The binder covers a mostly greasy surface on a polyketide cyclase from Streptomycetaceae. A leucine-rich stretch, largely helical, forms one part of the site, and beside it lies a loop carrying a lysine, a leucine and a proline.

Target sequence: MVRYVEQVEISASPEAVWAVLTDVQGWRKWTASVELIRILPPAGGSAPSEPTRSFGVDSEAWVKQPKLPGARWRVTVFEPVSSFTWQSQVPGVRSVAAHLLYPHPRGAADPQGTQVTFELRQNGLLAPLAGLLLGRLARRYLAMEAAGLKAYCEAVAPSH

The starting design is a three-helix minibinder of 64 residues: MKPFADMTLEELVDEAREALERLLDEDDPDGEAAFFAFMEAFADYVRERGSPELDAFIERLRAA

Structure prediction before any mutation:
């Protein structure tokens, strides 16, 4: 298993951060690590009974990042204002990306703010090779996502 | 490029390094496609040969 973690303190409420984070088609506005995210229609292709714009467990999205092929990600955990996790499979590598929100610790400079943890875990036959060849890129993209989320939330929805 | 089964371990390491260099070269418009074609072909190759072959490859690549 290969694992990457980035953590950021954001001066915005958990609800405001969550709204930005779960608007996944908007990620390209605040991180250059994403070229495009498009939420996909429900699996099965049957006549839609509801719009697919609701993002939650079993939602799927196409994600294209610079230098990486586009990939399909499926939401496996969705806990409002707390966390969401999605996963993707490419040949030899299964990736699981978790996004965790916590209120700032007691005594923090902005007690109404939010701590966000970005975690990427990669498993599979080729995960060690992917880690060796692409690990620096993966860490850079995770750092860009954390920093971009912070900057955007603090600009559009500051905690004060 | 000849089949991976016909390559020595050193030749495979050289192919991986070249593919990575192409991926990272901002002036190579085909580098992304070339790198992930290598990764896909290598996944198929390892599936046939097993984990000890992959471990030897990673060890040689890390050392080089």
């Amino acid at each position: 298993m290969v694992r990457y973690v980035e953590q950021v303190e954001i001066s915005a409420s958990p609800e405001a951060v969550w709204a930005v984070l779960t608007d996944v088609q908007g990620w390209r506005k605040w991180t250059a690590s994403v070229e495009l995210i498009r939420i996909l229609p429900p699996a099965g292709g049957s006549a839609p009974s509801e719009p697919t714009r609701s993002f939650g467990v079993d939602s799927e999205a196409w994600v294209k990042q610079p230098k990486l092929p586009g990939a399909r990600w499926r939401v496996t955990v969705f806990e409002p204002v707390s966390s969401f996790t999605w996963q993707s499979q490419v040949p030899g590598v299964r990736s699981v990306a978790a996004h965790l929100l916590y209120p700032h610790p007691r005594g923090a400079a902005d007690p109404q703010g939010t701590q966000v943890t970005f975690e990427l875990r990669q498993n599979g036959l080729l995960a060690p090779l992917a880690g060796l060849l692409l690990g620096r890129l993966a860490r850079r993209y995770l750092a860009m996502e954390a920093a971009g989320l912070k900057a955007y939330c603090e600009a559009v929805a500051p905690s004060h | 490029m000849k089949p991976f089964a016909d390559m020595t371990l050193e030749e495979l390491v050289d192919e991986a390094r070249e593919a990575l260099e192409r991926l990272l070269d901002e002036d190579d418009p085909d580098g992304e496609a070339a790198f992930f074609a290598f990764m896909e072909a290598f996944a198929d190759y390892v599936r046939e040969r097993g984990s000890p072959e992959l471990d030897a490859f990673i060890e040689r690549l890390r050392a080089a």

Its second and third helices lie against the target's leucines between Leu125 and Leu134, while its first and second reach the target loop at Lys67, Leu68 and Pro69. All structures and outcomes here are computed rather than measured, with each predicted complex scored at its interface. Every variant makes replacements in the best binder so far, the incumbent, and is compared with it.

## Positions 35 and 39

Changing phenylalanine 35 to leucine and methionine 39 to leucine weakens predicted binding. In the incumbent, Phe35 rests on target Leu133 and Leu134, and Met39 on target Leu129. The variant cannot be placed reliably on the target. Both new side chains are hydrophobic, so shape may matter here, though neither replacement can be blamed individually.

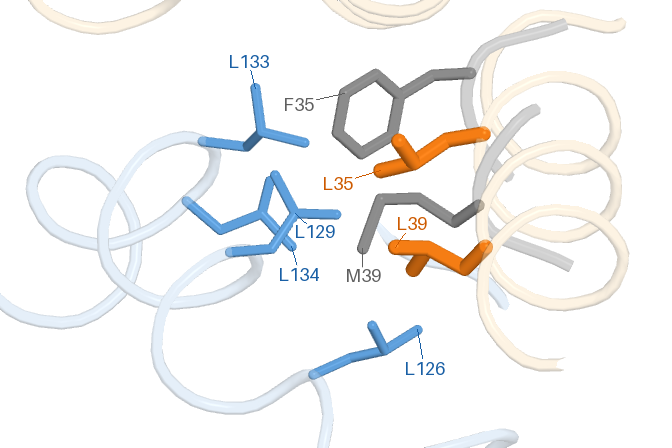
Phenylalanine 35 and methionine 39 to leucine, near target Leu129, Leu133 and Leu134, with old side chains gray, new ones orange and target residues blue. Only one of the repeated predictions is pictured each time, with dashes for its possible hydrogen bonds; the text goes by what most predictions agree on, which may be fewer bonds.

## Positions 23 and 55

With leucine 23 to isoleucine and aspartate 55 to asparagine, the design underperforms in silico. Binder Leu23 lies against target Lys67 and hydrogen-bonds to it through its own backbone, whereas Asp55 has no lasting contact. The variant's position is uncertain. Isoleucine's branch near the backbone could disturb the fit, but the two replacements are not separated.

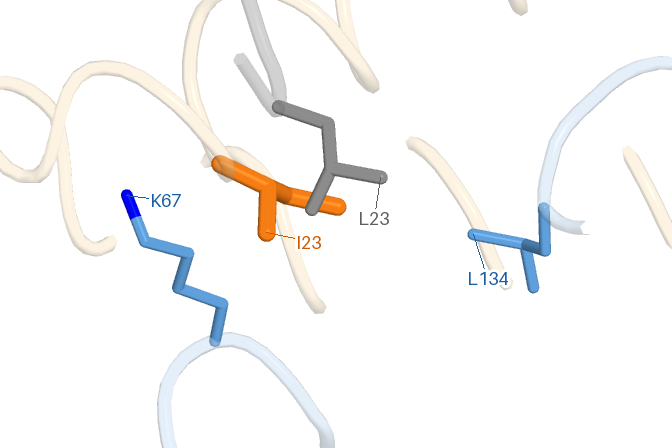
Leucine 23 to isoleucine, with target Lys67 and Leu134.

## Position 6

Aspartate 6 to glutamate leaves predicted binding about the same. This binder loop residue keeps its charge and makes no persistent target contact in either form. The starting design remains the incumbent.

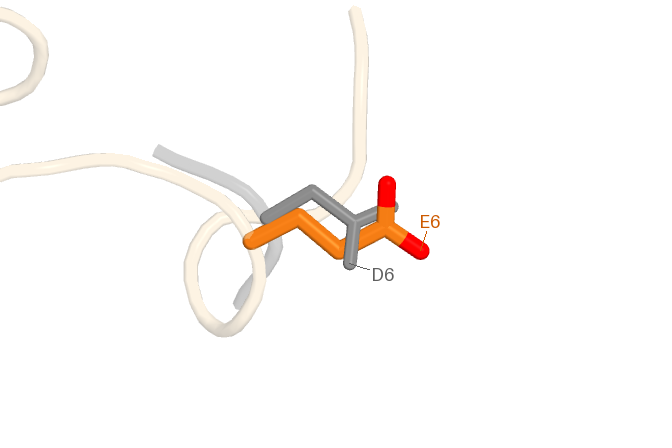
Aspartate 6 to glutamate, with no target residue near enough to draw.

## Position 36

Phenylalanine 36 to tryptophan is favored by the calculation. Like phenylalanine, the new ring on the second helix sits against target Leu68, Pro69 and Leu134, but it adds a hydrogen bond to the backbone of target Lys67. Tryptophan offers both a broad hydrophobic face and an NH donor, which plausibly suits a greasy patch edged by exposed backbone. Trp36 is carried forward.

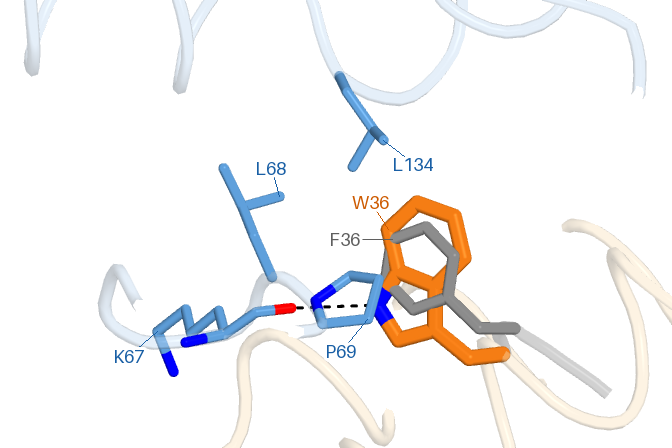
Phenylalanine 36 to tryptophan, with target Lys67, Leu68, Pro69 and Leu134.

## Position 36 again

Tryptophan 36 to tyrosine is inferior by the score. Tyrosine keeps the same neighbors and the hydrogen bond to the target's Lys67 backbone, so its own contacts do not explain the drop. Elsewhere, binder Leu20 loses touch with target Leu133, hinting that the binder sits differently.

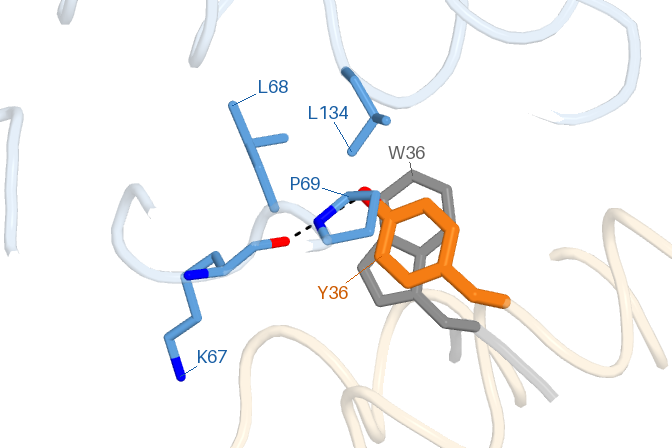
Tryptophan 36 to tyrosine, with target Lys67, Leu68, Pro69 and Leu134.

## Position 35

Phenylalanine 35 to aspartate is expected to reduce affinity sharply. The ring that covers target Leu133 and Leu134 is gone, and no dependable binding arrangement emerges. A short, charged side chain probably pays heavily for leaving water to face leucines.

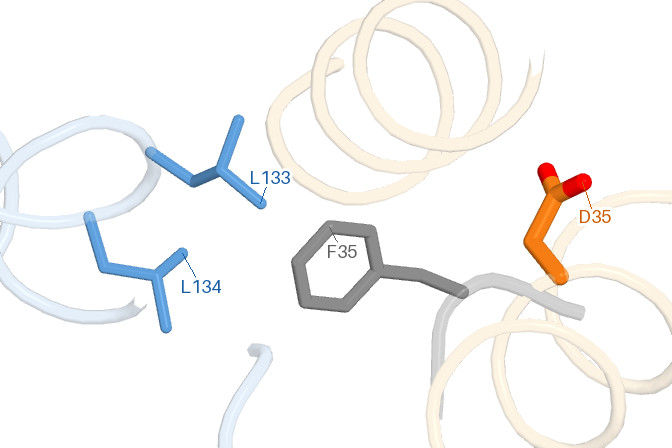
Phenylalanine 35 to aspartate, with the variant laid onto the earlier design's pose beside target Leu133 and Leu134.

## Position 42

The calculation is largely indifferent to phenylalanine 42 to glutamate. Binder Phe42 touches target Leu129; glutamate touches target Leu126 instead, and binder Leu61 loses contact with target Leu132. Perhaps glutamate's carbon stem meets the leucine while its charge stays in water. The incumbent keeps Phe42.

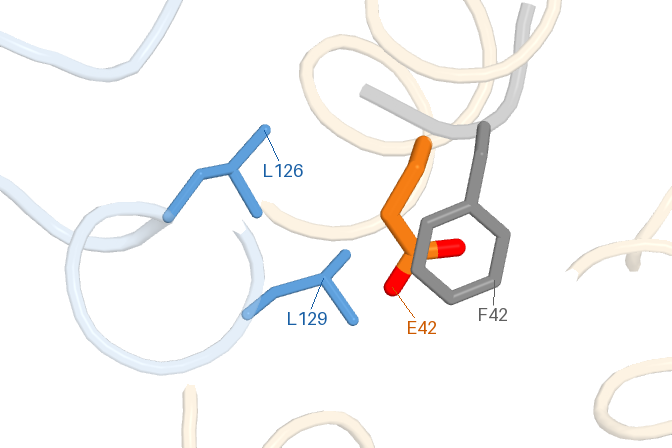
Phenylalanine 42 to glutamate, with target Leu126 and Leu129.

## Position 62

Arginine 62 to phenylalanine makes predicted binding much weaker. Arg62, near the end of the binder's third helix, leans on target Leu132, and the variant has no well-defined placement. A ring might seem a natural partner for leucine, and the contacts do not explain the loss. A flexible chain with a water-loving tip may suit this edge better.

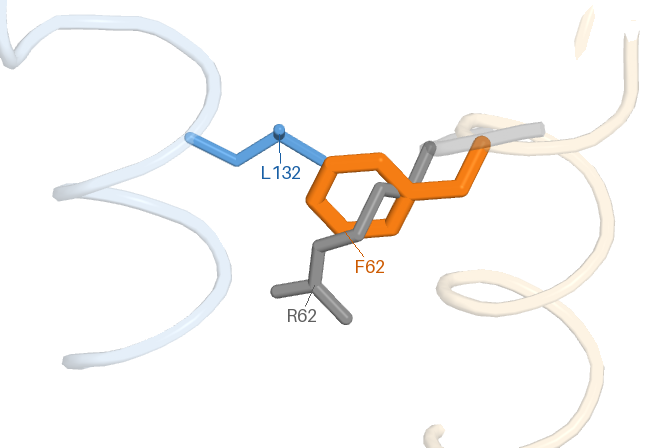
Arginine 62 to phenylalanine, with target Leu132.

## Position 24

With leucine 24 to phenylalanine, the variant outperforms the incumbent in silico. Leu24, on the binder's first helix, only grazes target Lys67, while phenylalanine reaches target Leu137. The gain likely comes from covering more of the hydrophobic helix. Phe24 joins Trp36 in the incumbent.

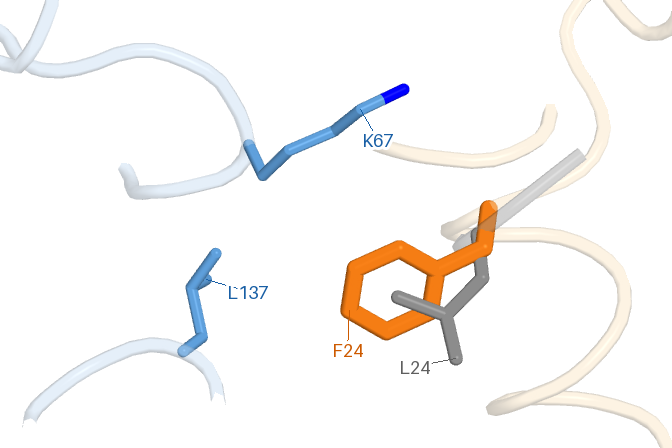
Leucine 24 to phenylalanine, with target Lys67 and Leu137.

## Positions 36 and 42

Tryptophan 36 to tyrosine together with phenylalanine 42 to alanine is strongly disfavored by the calculation. Tyr36 retains the hydrogen bond and the contacts with the target loop but loses target Leu134. Ala42 meets target Leu126 instead of Leu129. Binder Leu54 also leaves target Leu125, and binder Leu61 leaves target Leu133. Two smaller side chains seem to loosen the packing broadly, though their shares are unknown.

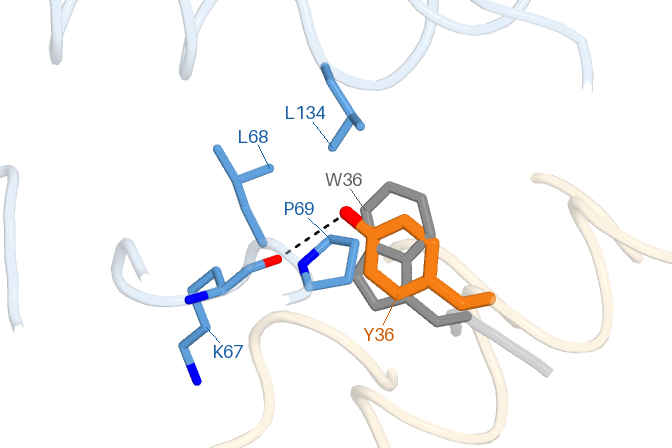
Tryptophan 36 to tyrosine, with target Lys67, Leu68, Pro69 and Leu134.

## Position 35 again

Predicted binding is far weaker with phenylalanine 35 to asparagine. As with aspartate, the ring against target Leu133 and Leu134 disappears and the binder's placement becomes doubtful. Asparagine is neutral, so charge alone is unlikely to be the trouble. This spot appears to need a large nonpolar side chain.

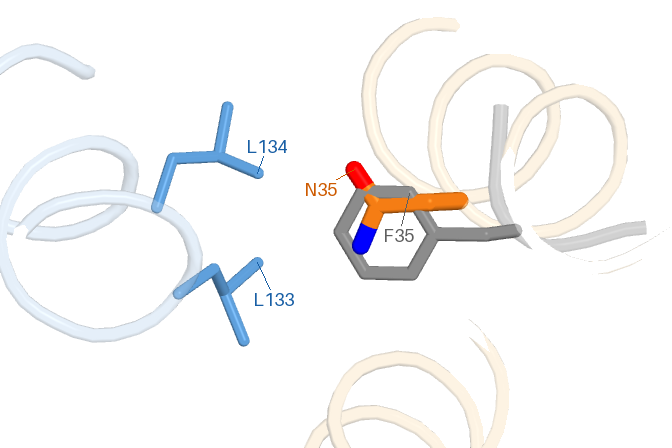
Phenylalanine 35 to asparagine, with target Leu133 and Leu134.

## Position 51

Serine 51 to glycine is roughly even by the score. Serine, at the start of the binder's third helix, just brushes target Leu125, and glycine makes no lasting contact. So faint a touch apparently contributes little, and the incumbent stands.

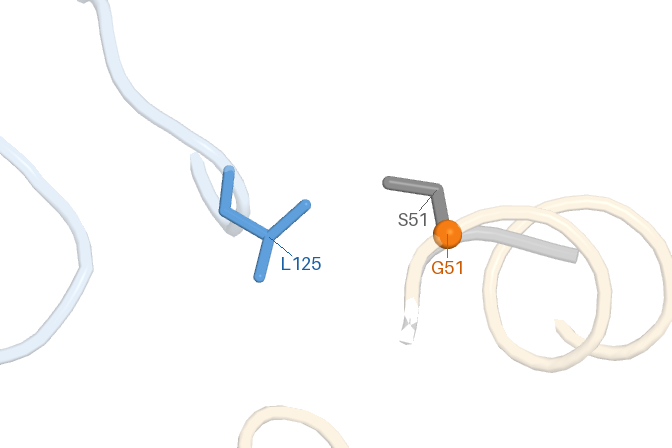
Serine 51 to glycine, with target Leu125.

## Position 23

Leucine 23 to valine underperforms badly in silico. The incumbent's Leu23 contacts target Lys67 through packing and a backbone hydrogen bond, but with valine the complex cannot be modelled with confidence. Valine is shorter and, like the isoleucine tried earlier, branches next to the backbone, which helices accommodate less well. Leucine's shape seems to matter.

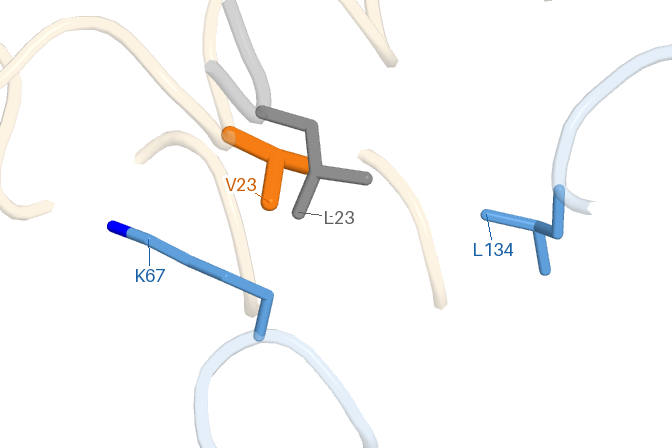
Leucine 23 to valine, with target Lys67 and Leu134.

## Position 61

Leucine 61 to phenylalanine is expected to enhance affinity. Both side chains meet target Leu132 and Leu133, but the neighbors adjust: binder Leu54 trades target Leu125 for Leu129, and binder Ile58 gains target Leu132. The larger ring may seat the third helix more snugly along the leucines. The incumbent now carries Phe24, Trp36 and Phe61.

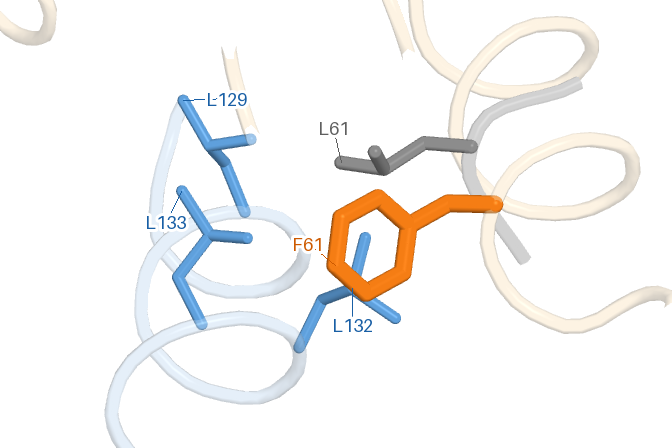
Leucine 61 to phenylalanine, with target Leu129, Leu132 and Leu133.

## Positions 36 and 61

Combining tryptophan 36 to tyrosine with phenylalanine 61 to leucine is far inferior by the score. Both positions keep their partners, yet binder Val46, Leu54 and Ile58 lose target Leu126, Leu129 and Leu132, respectively. New contacts, from binder Glu40 and Ala43 to target Pro91 and from binder Phe42 to target Leu126, evidently do not compensate. The result agrees with earlier comparisons at each position.

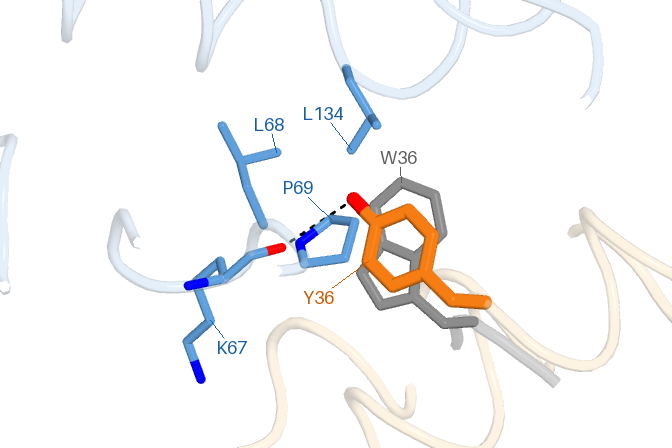
Tryptophan 36 to tyrosine, with target Lys67, Leu68, Pro69 and Leu134.

## Positions 24 and 36

Phenylalanine 24 to arginine with tryptophan 36 to tyrosine gives stronger predicted binding. The binder shifts on the target. Arg24 gives up the contact with target Leu137, lies along target Lys67 and hydrogen-bonds to its backbone, as Trp36 did before. Tyr36 now sits against target Pro69, Val90 and Pro91 and bonds to the backbone of target Gly70. Binder Leu23 moves from target Lys67 to Leu68 and Pro69, and binder Glu32 from Lys67 to Pro69.

Tyrosine accompanies a loss in every earlier variant containing it, so its value seems to depend on context. Arginine may take over the Lys67 backbone and free the ring for a different niche, but arginine is never tested alone. Both replacements are carried forward.

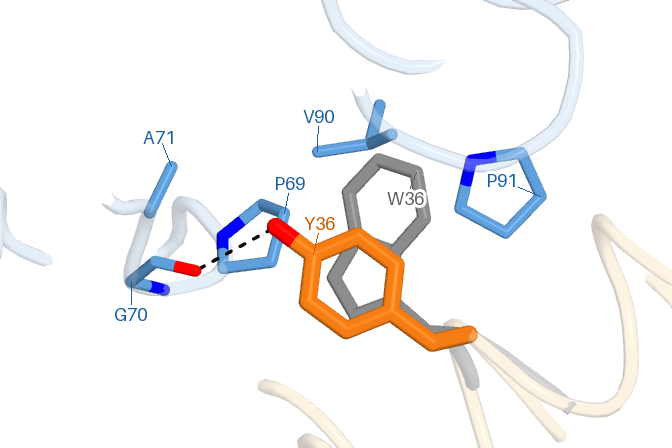
Tryptophan 36 to tyrosine, with the old binder laid onto the new pose beside target Pro69, Gly70, Val90 and Pro91.

## Positions 32 and 36

The calculation heavily disfavors glutamate 32 to lysine paired with tyrosine 36 to phenylalanine. In the incumbent, both binder residues touch target Pro69 and hydrogen-bond to the backbone of target Gly70. The variant finds no trustworthy position. Reversing a charge and removing a hydroxyl probably undoes this polar anchor, though either replacement could dominate.

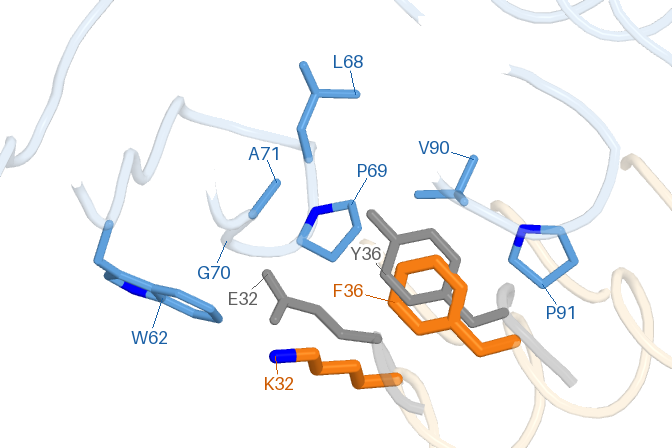
Glutamate 32 to lysine and tyrosine 36 to phenylalanine, with target residues including Pro69, Gly70, Val90 and Pro91.

## What the target wants

The best design overall is: MKPFADMTLEELVDEAREALERLRDEDDPDGEAAFYAFMEAFADYVRERGSPELDAFIERFRAA

It differs from the start by leucine 24 to arginine, phenylalanine 36 to tyrosine and leucine 61 to phenylalanine. Its interface is confidently modelled, and its predicted binding is much stronger than the starting design's.

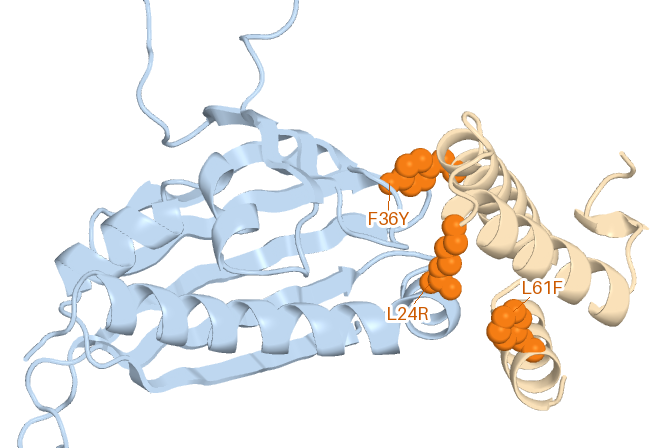
The whole final complex, with the target pale blue, the binder pale orange and side chains that differ from the start as orange spheres.

Along the target's leucines, the predictions favor large hydrophobic side chains, especially binder Phe35 against target Leu133 and Leu134 and binder Phe61 against target Leu132 and Leu133. Binder Leu20, Met39, Val46, Phe57 and Ile58 help cover that surface.

At the target loop, they favor side chains that both pack and hydrogen-bond to backbone. Binder Arg24 serves target Lys67, while binder Tyr36 and Glu32 serve target Gly70, with binder Leu23 packed nearby. Arg24 and Tyr36 are best treated as a pair; in the earlier pose, phenylalanine at 24 and tryptophan at 36 are preferred.

The predictions argue against small polar residues at binder position 35, valine and possibly isoleucine at 23, phenylalanine at 62, and swapping Glu32 and Tyr36 together for lysine and phenylalanine. Positions 6, 42 and 51 tolerate the single replacements tried, without a computed gain.